The surface this binder covered was a largely hydrophobic helix face with charged edges, plus a neighboring strand and loops, on a response regulator receiver domain-containing protein from Dyadobacter. The binder was a helical minibinder of 70 residues. All structures and binding effects here came from computation, not measurement.

Target sequence: MNSDLLPPSARLTESGEFRSKTSGNKEVYLVDDNADYRNLARRIFTEFLPEYKLQVFERGQALYQHLMLVSANTYKGRMPGLILLDLEMPGIDGLNLLKLIRQRLNTKNIPWKTLPVIILTNDTSNDQAVNCYNAGATSVISKPSDLKEQTEMFEVICRYWLGHHMPY

Starting binder: NKKDKIDILFEVFDQVIEEYIKNGASKEDVIDETIRETKERAGDDQSDLSDSLMRWMLKLMLLDYEFQNQ

Predicted starting complex, target first:
Amino acid sequence: MNSDLLPPSARLTESGEFRSKTSGNKEVYLVDDNADYRNLARRIFTEFLPEYKLQVFERGQALYQHLMLVSANTYKGRMPGLILLDLEMPGIDGLNLLKLIRQRLNTKNIPWKTLPVIILTNDTSNDQAVNCYNAGATSVISKPSDLKEQTEMFEVICRYWLGHHMPY
Amino acid sequence: NKKDKIDILFEVFDQVIEEYIKNGASKEDVIDETIRETKERAGDDQSDLSDSLMRWMLKLMLLDYEFQNQ
Repeated sequence: MNSDLLPPSARLTESGEFRSKTSGNKEVYLVDDNADYRNLARRIFTEFLPEYKLQVFERGQALYQHLMLVSANTYKGRMPGLILLDLEMPGIDGLNLLKLIRQRLNTKNIPWKTLPVIILTNDTSNDQAVNCYNAGATSVISKPSDLKEQTEMFEVICRYWLGHHMPY
Repeated sequence: NKKDKIDILFEVFDQVIEEYIKNGASKEDVIDETIRETKERAGDDQSDLSDSLMRWMLKLMLLDYEFQNQ
């Protein structure tokens, strides 16, 4: 076996230790005002990523109202593990929504300060990316235009942030 | 299976990224060289994982690495 890139212990993660990192929350929220993009995401998750549960929101106000319900002490449903947030939406814009998530939501059951919030955008100028990170974004990613790339992007985001990454 | 291969690659890529950054390589060079070496090591067994998928993995990991080290 050629293993110049792999350490000798690379295969130990199949023993279940790696699965404990990935046994957590599989709930994914997507906020995007483009109906075609929401439908594309639904199809990708249904056909290629069925182990993850996608819930889509057409605007930031709808997501925030839902998060207020999720943050209530009486809420007994499934918690979000990851939020994918389009930056350009009518009403509450994505940057202000991100600030609200990080600063206003408070509950003992959800770590709102460390919950992964990934900004998906068509424009990743340096100034806009800095503003997103200062508002509390976990990452800022350009939307690809190709279906194969969209599918791969969603798969890698989900497996990294809901599985591999180190929690704070 | 493919899922397990992706999870193993994340562990390997963590170490490769750290080494290349210490040596001053550019992000683009890190991505290109890591993919090339991974394909050479895997030989014909790499058909389950595309170049573009590995590129996405490395792009996201490099972004996270830079964020954590600021």

The binder's third helix laid Trp56, Met57 and Leu60 around target Val156, and its first helix added Phe10. Each variant carried several substitutions and was compared with the parent, meaning the best design up to that point.

## Variant 1

V12A, R41K, W56Y and D64H came first. Binder Trp56 had touched target Ile141, Pro144, Met153 and Val156 and hydrogen-bonded to Glu149, while binder Asp64 had bonded to target Tyr160. The other two made no lasting contact.

Binding dropped sharply, per the model. Tyr56 kept only target Met153, although His64 retained the Tyr160 bond. The smaller ring at 56 probably covered the hydrophobic patch poorly.

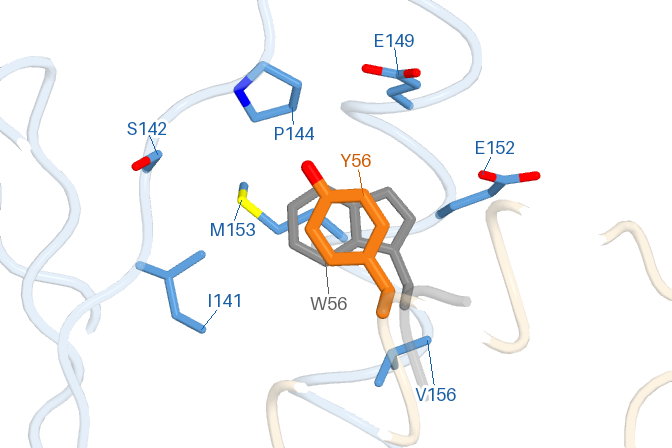
W56Y beside target Ile141, Glu149 and Met153, with the old side chain gray, the new one orange and target residues blue. Only one of the repeated predictions is pictured each time, with dashes for its possible hydrogen bonds; only those that persist from model to model count as bonds in the text.

## Variant 2

Next came I8K, D14G and Q68L. Of the old residues, only Asp14 had engaged the target, through a hydrogen bond to His164.

The set was predicted to stabilize the complex and became the parent. The binder shifted, settling Leu68 against target Arg19 and Tyr168, and Met61 against target Pro167 and Tyr168. Added nonpolar contact may have outweighed the lost bond.

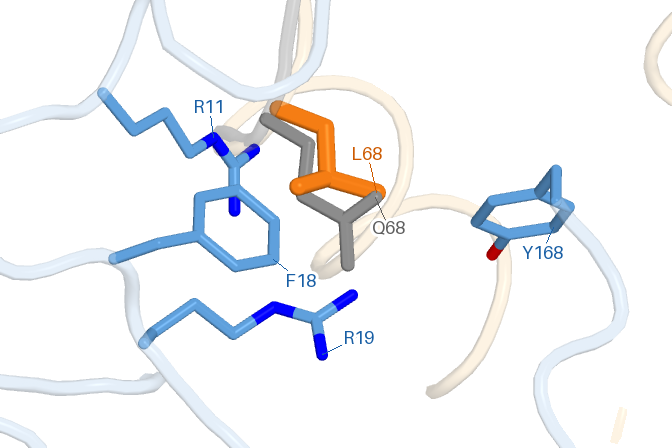
Q68L near target Arg19 and Tyr168, with the old binder overlaid on the new pose.

## Variant 3

This variant combined K2A, K3R, K22I and S52H. Binder Lys2 had formed a salt bridge with target Glu155, Lys3 had lain against target Arg159, and Ser52 had bonded to target Glu152.

The substitutions made predicted binding much weaker. No reliable placement emerged, so disruption of those polar contacts was only a plausible cause.

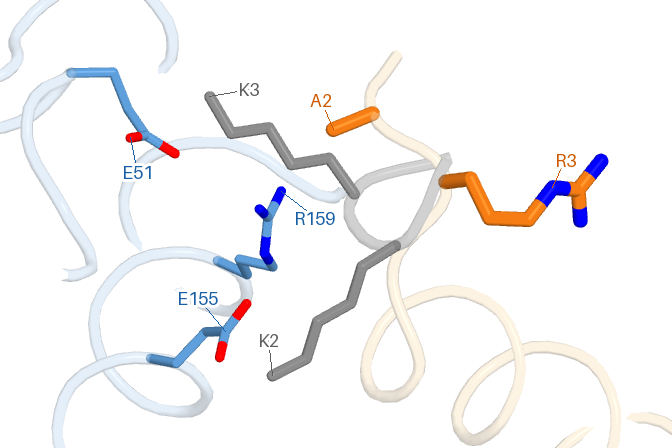
K3R and K2A near target Glu155 and Arg159.

## Variant 4

K22R, W56Y, D64Q and F67L went in together. Trp56 had filled the central patch, Asp64 had paired with target Arg19, and Phe67 had rested on target Tyr133.

On this prediction, binding would be far weaker. The binder docked differently, with Tyr56 bonding to target Ser139 and Trp161, and the Arg19 salt bridge gone. Losing tryptophan may have unseated the helix.

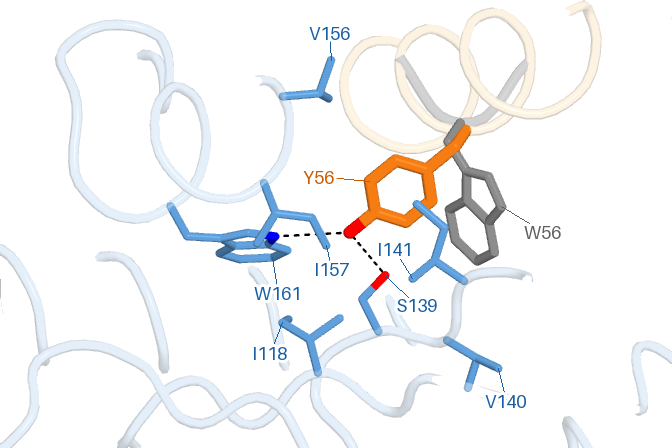
W56Y near target Ser139, Ile141 and Trp161, with the old binder overlaid on the new pose.

## Variant 5

D64H, F67K and L68Q altered the third helix's end. Asp64 and Leu68 had both contacted target Arg19 and Tyr168, and Phe67 had met target Tyr133.

The computed call was roughly neutral, and the parent stayed. His64 kept the bond to target Tyr160 and Lys67 bonded to the backbone of target Ala137, but packing on Tyr168 fell away. Gains and losses apparently canceled.

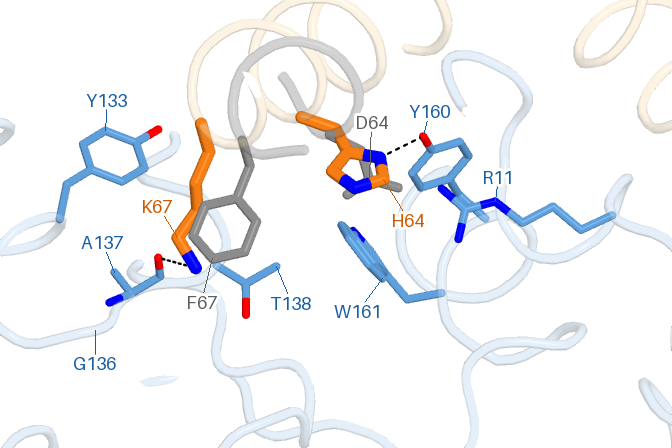
D64H and F67K near target Tyr133, Ala137 and Tyr160.

## Variant 6

Here the substitutions were K3E, L53A and D64I. Lys3 had adjoined target Arg159, Leu53 had lain on target Glu152, and Asp64 had bonded to target Arg19 and Tyr160.

Given these, the binder was expected to bind far worse. Its position was uncertain, though isoleucine's side chain could not have supplied Asp64's polar bonds.

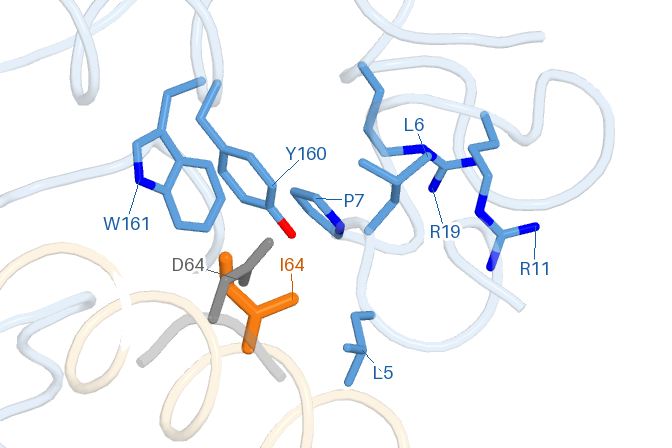
D64I near target Arg19, Tyr160 and Trp161.

## Variant 7

S50K, W56I and N69Y replaced a serine bonded to target Glu152, the central tryptophan and an asparagine without a steady partner.

Modeled binding fell steeply, leaving no trustworthy arrangement to inspect. Isoleucine is hydrophobic but lacks the indole's breadth and hydrogen-bond donor, which probably mattered.

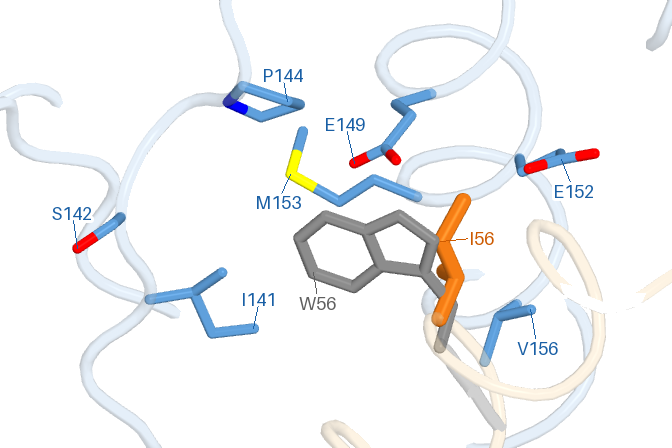
W56I near target Ile141, Glu149 and Met153, with the variant overlaid on the earlier pose.

## Variant 8

The next set was D7N, S52Q, F67W and L68V. On the target, Asp7 had bonded to His165, Ser52 had bonded to Glu152, Phe67 had touched Tyr133, and Leu68 had spanned Arg19 and Tyr168.

The predicted outcome was a less stable complex. Gln52 and Trp67 kept their partners, but Asn7 lost target His165 and the shorter Val68 lost target Arg19, possibly explaining the decline.

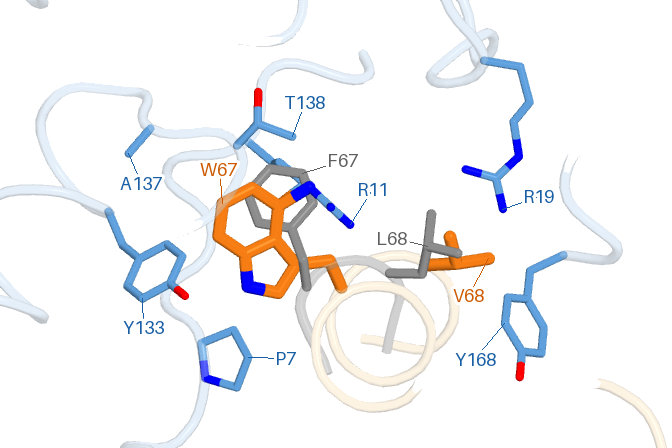
F67W and L68V near target Arg19, Tyr133 and Tyr168.

## Variant 9

K3W, W56H, L63Y and L68Y followed. Lys3 had met target Arg159, Trp56 the central patch, and Leu68 target Arg19 and Tyr168. Leu63 had only grazed the target's strand.

These changes made computed binding much weaker, and the binder could not be placed with confidence. Histidine was plausibly too small and polar for position 56.

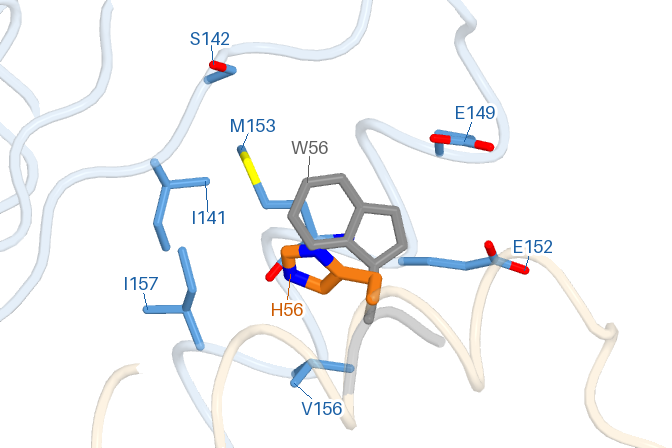
W56H near target Ile141, Met153 and Val156, with the variant overlaid on the earlier pose.

## Variant 10

This one carried I6Y, Y65L, F67E and N69Q. Binder Ile6, Tyr65 and Phe67 had rested on target Arg159, Tyr168 and Tyr133, respectively.

By the prediction, binding would be far weaker. Tyr6 gained a bond to target Glu155, but Leu65 disengaged and Glu67 sat against target Tyr133. Giving up aromatic packing may have been costly.

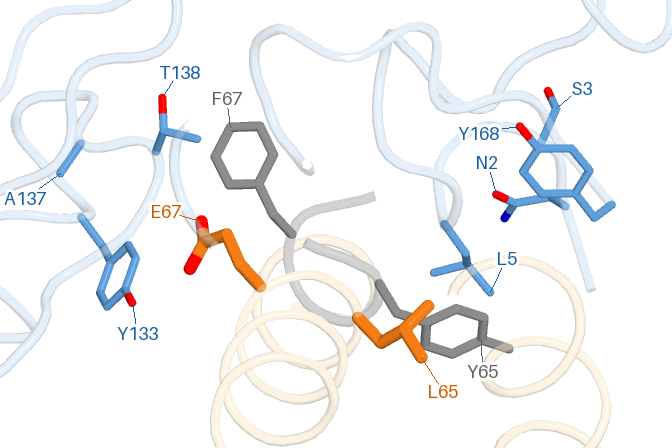
F67E and Y65L near target Tyr133 and Tyr168.

## Variant 11

F10V, L60T, F67Q and N69Q were tried together. Phe10 and Leu60 had both pressed against target Val156 and Tyr160, and Phe67 against target Tyr133.

The modeled verdict was strongly unfavorable. In a different orientation, Val10 kept only target Tyr160, Thr60 bonded to target Ser139, and Gln67 lost contact. Smaller side chains probably left the hydrophobic center underfilled.

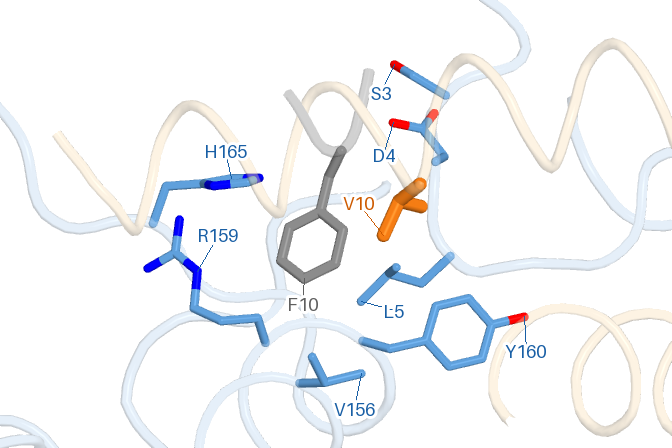
F10V near target Val156, Arg159 and Tyr160.

## Variant 12

The substitutions were F10W, Q46Y, D64H and F67K. Phe10 had touched target Val156, Arg159, Tyr160 and His165. Asp64 had paired with target Arg19, Phe67 had met target Tyr133, and Gln46 had no steady partner.

With these, the binder was predicted to bind better, and it became the parent. Trp10 contacted target Pro7, Val156 and Tyr160, and the first helix picked up the target's N-terminal loop. His64 and Lys67 bonded to target Tyr160 and Ala137, as in the neutral fifth variant. That made Trp10 a plausible contributor, but the two variants also differed at positions 46 and 68.

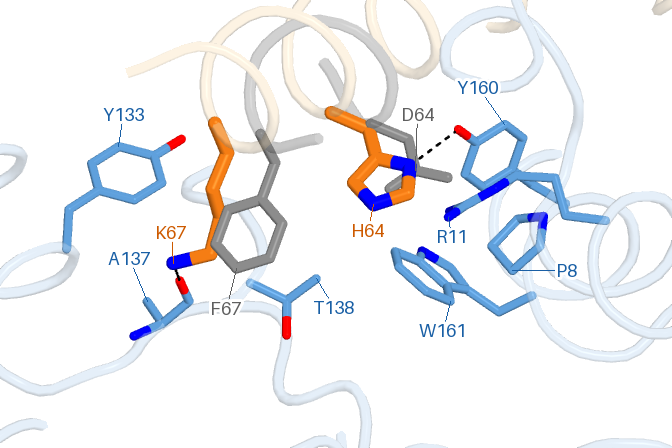
D64H and F67K near target Ala137, Thr138 and Tyr160.

## Variant 13

W10N, L53R and K67E replaced residues that had contacted target Tyr160, Glu152 and the Ala137 backbone, respectively.

Binding dropped heavily, per the model, with no dependable docking. Asparagine likely sacrificed packing, and glutamate's side chain could not donate a hydrogen bond as lysine's can.

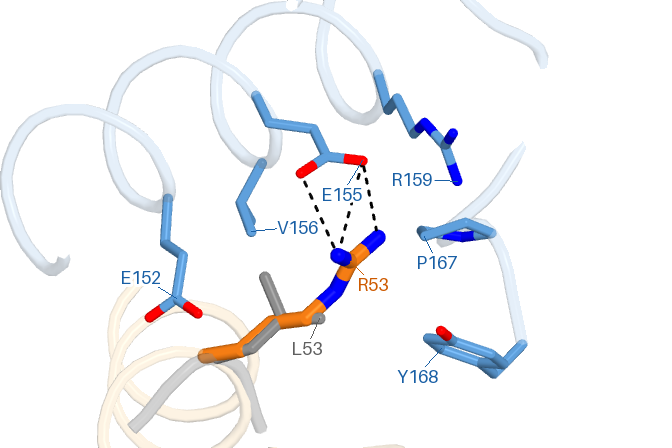
L53R near target Glu152, Glu155 and Val156.

## Variant 14

K2R, G14F, I17V and W56V came next. Lys2 had paired with target Glu155, Gly14 and Ile17 had lain near target Leu5, and Trp56 had covered the central patch.

The complex was predicted to be greatly destabilized, and its geometry was unresolved. Removing tryptophan was again a suspect, as was crowding at position 14.

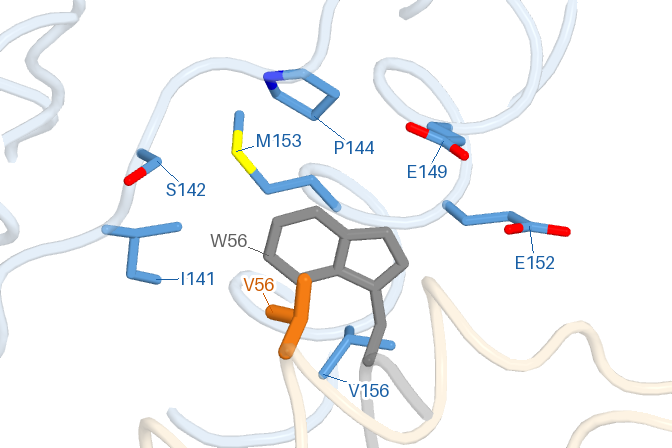
W56V near target Ile141, Pro144 and Met153.

## Variant 15

This variant combined K2G, I6L, L60V and L68V. Lys2, Ile6 and Leu68 had met target Glu155, Arg159 and Asp4, respectively, while Leu60 had touched target Val156, Ile157 and Tyr160.

The set made expected binding much weaker. Val60 moved onto target Tyr160 and Trp161, the Glu155 salt bridge vanished, and binder Ser50 and Ser52 lost their bonds to target Glu152. A shorter core residue and missing charge pair may have let the binder slide.

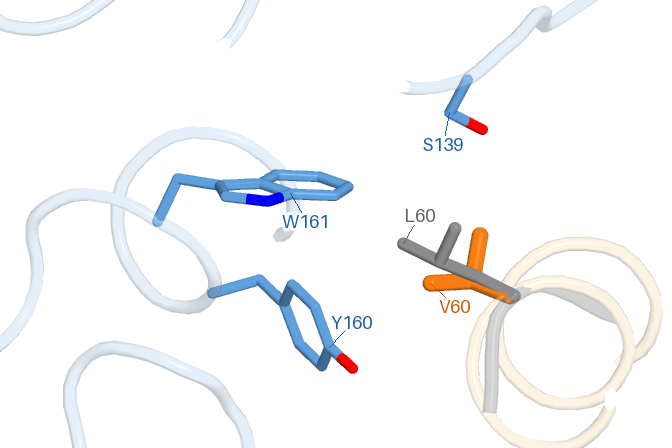
L60V near target Tyr160 and Trp161, with the old binder overlaid on the new pose.

## Variant 16

E18D, S50Q and N69E changed residues that had hydrogen-bonded to the target's Asn2 backbone, Glu152 and Asp4, respectively.

On this prediction, binding would be weaker. Those bonds disappeared, although Gln50 found target Lys148. Asp18 was perhaps too short, and target Asp4 may have repelled Glu69.

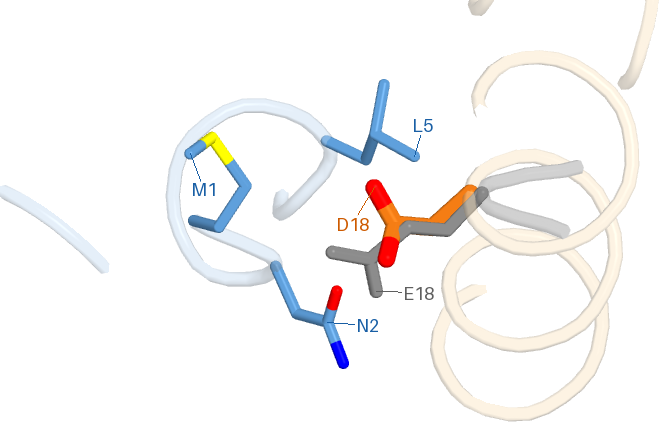
E18D near target Met1, Asn2 and Leu5.

## What the predictions favored

Variant 12 was the best design, with a confidently modeled interface and better predicted binding than the start. It carried I8K, F10W, D14G, Q46Y, D64H, F67K and Q68L.

Final binder: NKKDKIDKLWEVFGQVIEEYIKNGASKEDVIDETIRETKERAGDDYSDLSDSLMRWMLKLMLLHYEKLNQ

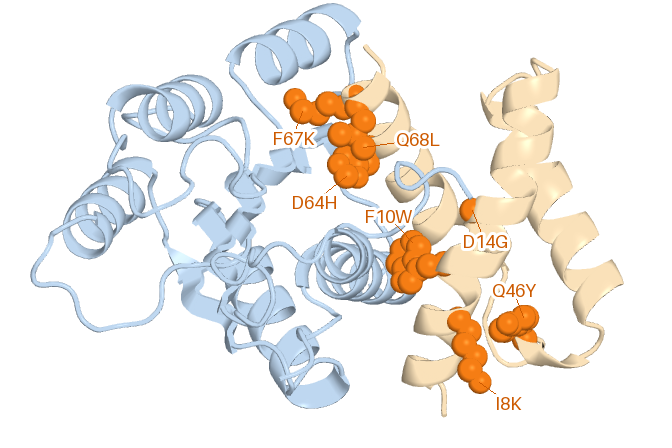
The final complex, with the target pale blue, the binder pale orange and side chains that differ from the start as orange spheres.

The predictions favored large hydrophobic side chains around target Val156: binder Trp56, Leu60 and an aromatic residue at 10. Every variant replacing Trp56 fared far worse, though none changed it alone.

Around that center, they favored binder Lys2 facing target Glu155, serines at 50 and 52 facing target Glu152, and a hydrogen-bonding residue at 64 for target Tyr160. Binder position 67 accommodated phenylalanine or lysine, while Glu18, Leu68 and Asn69 engaged the target's N-terminal loop. The changes to avoid, judging from combined substitutions, were shrinking binder positions 10, 56 or 60, putting glutamate at 67, and stripping the polar contacts at the rim.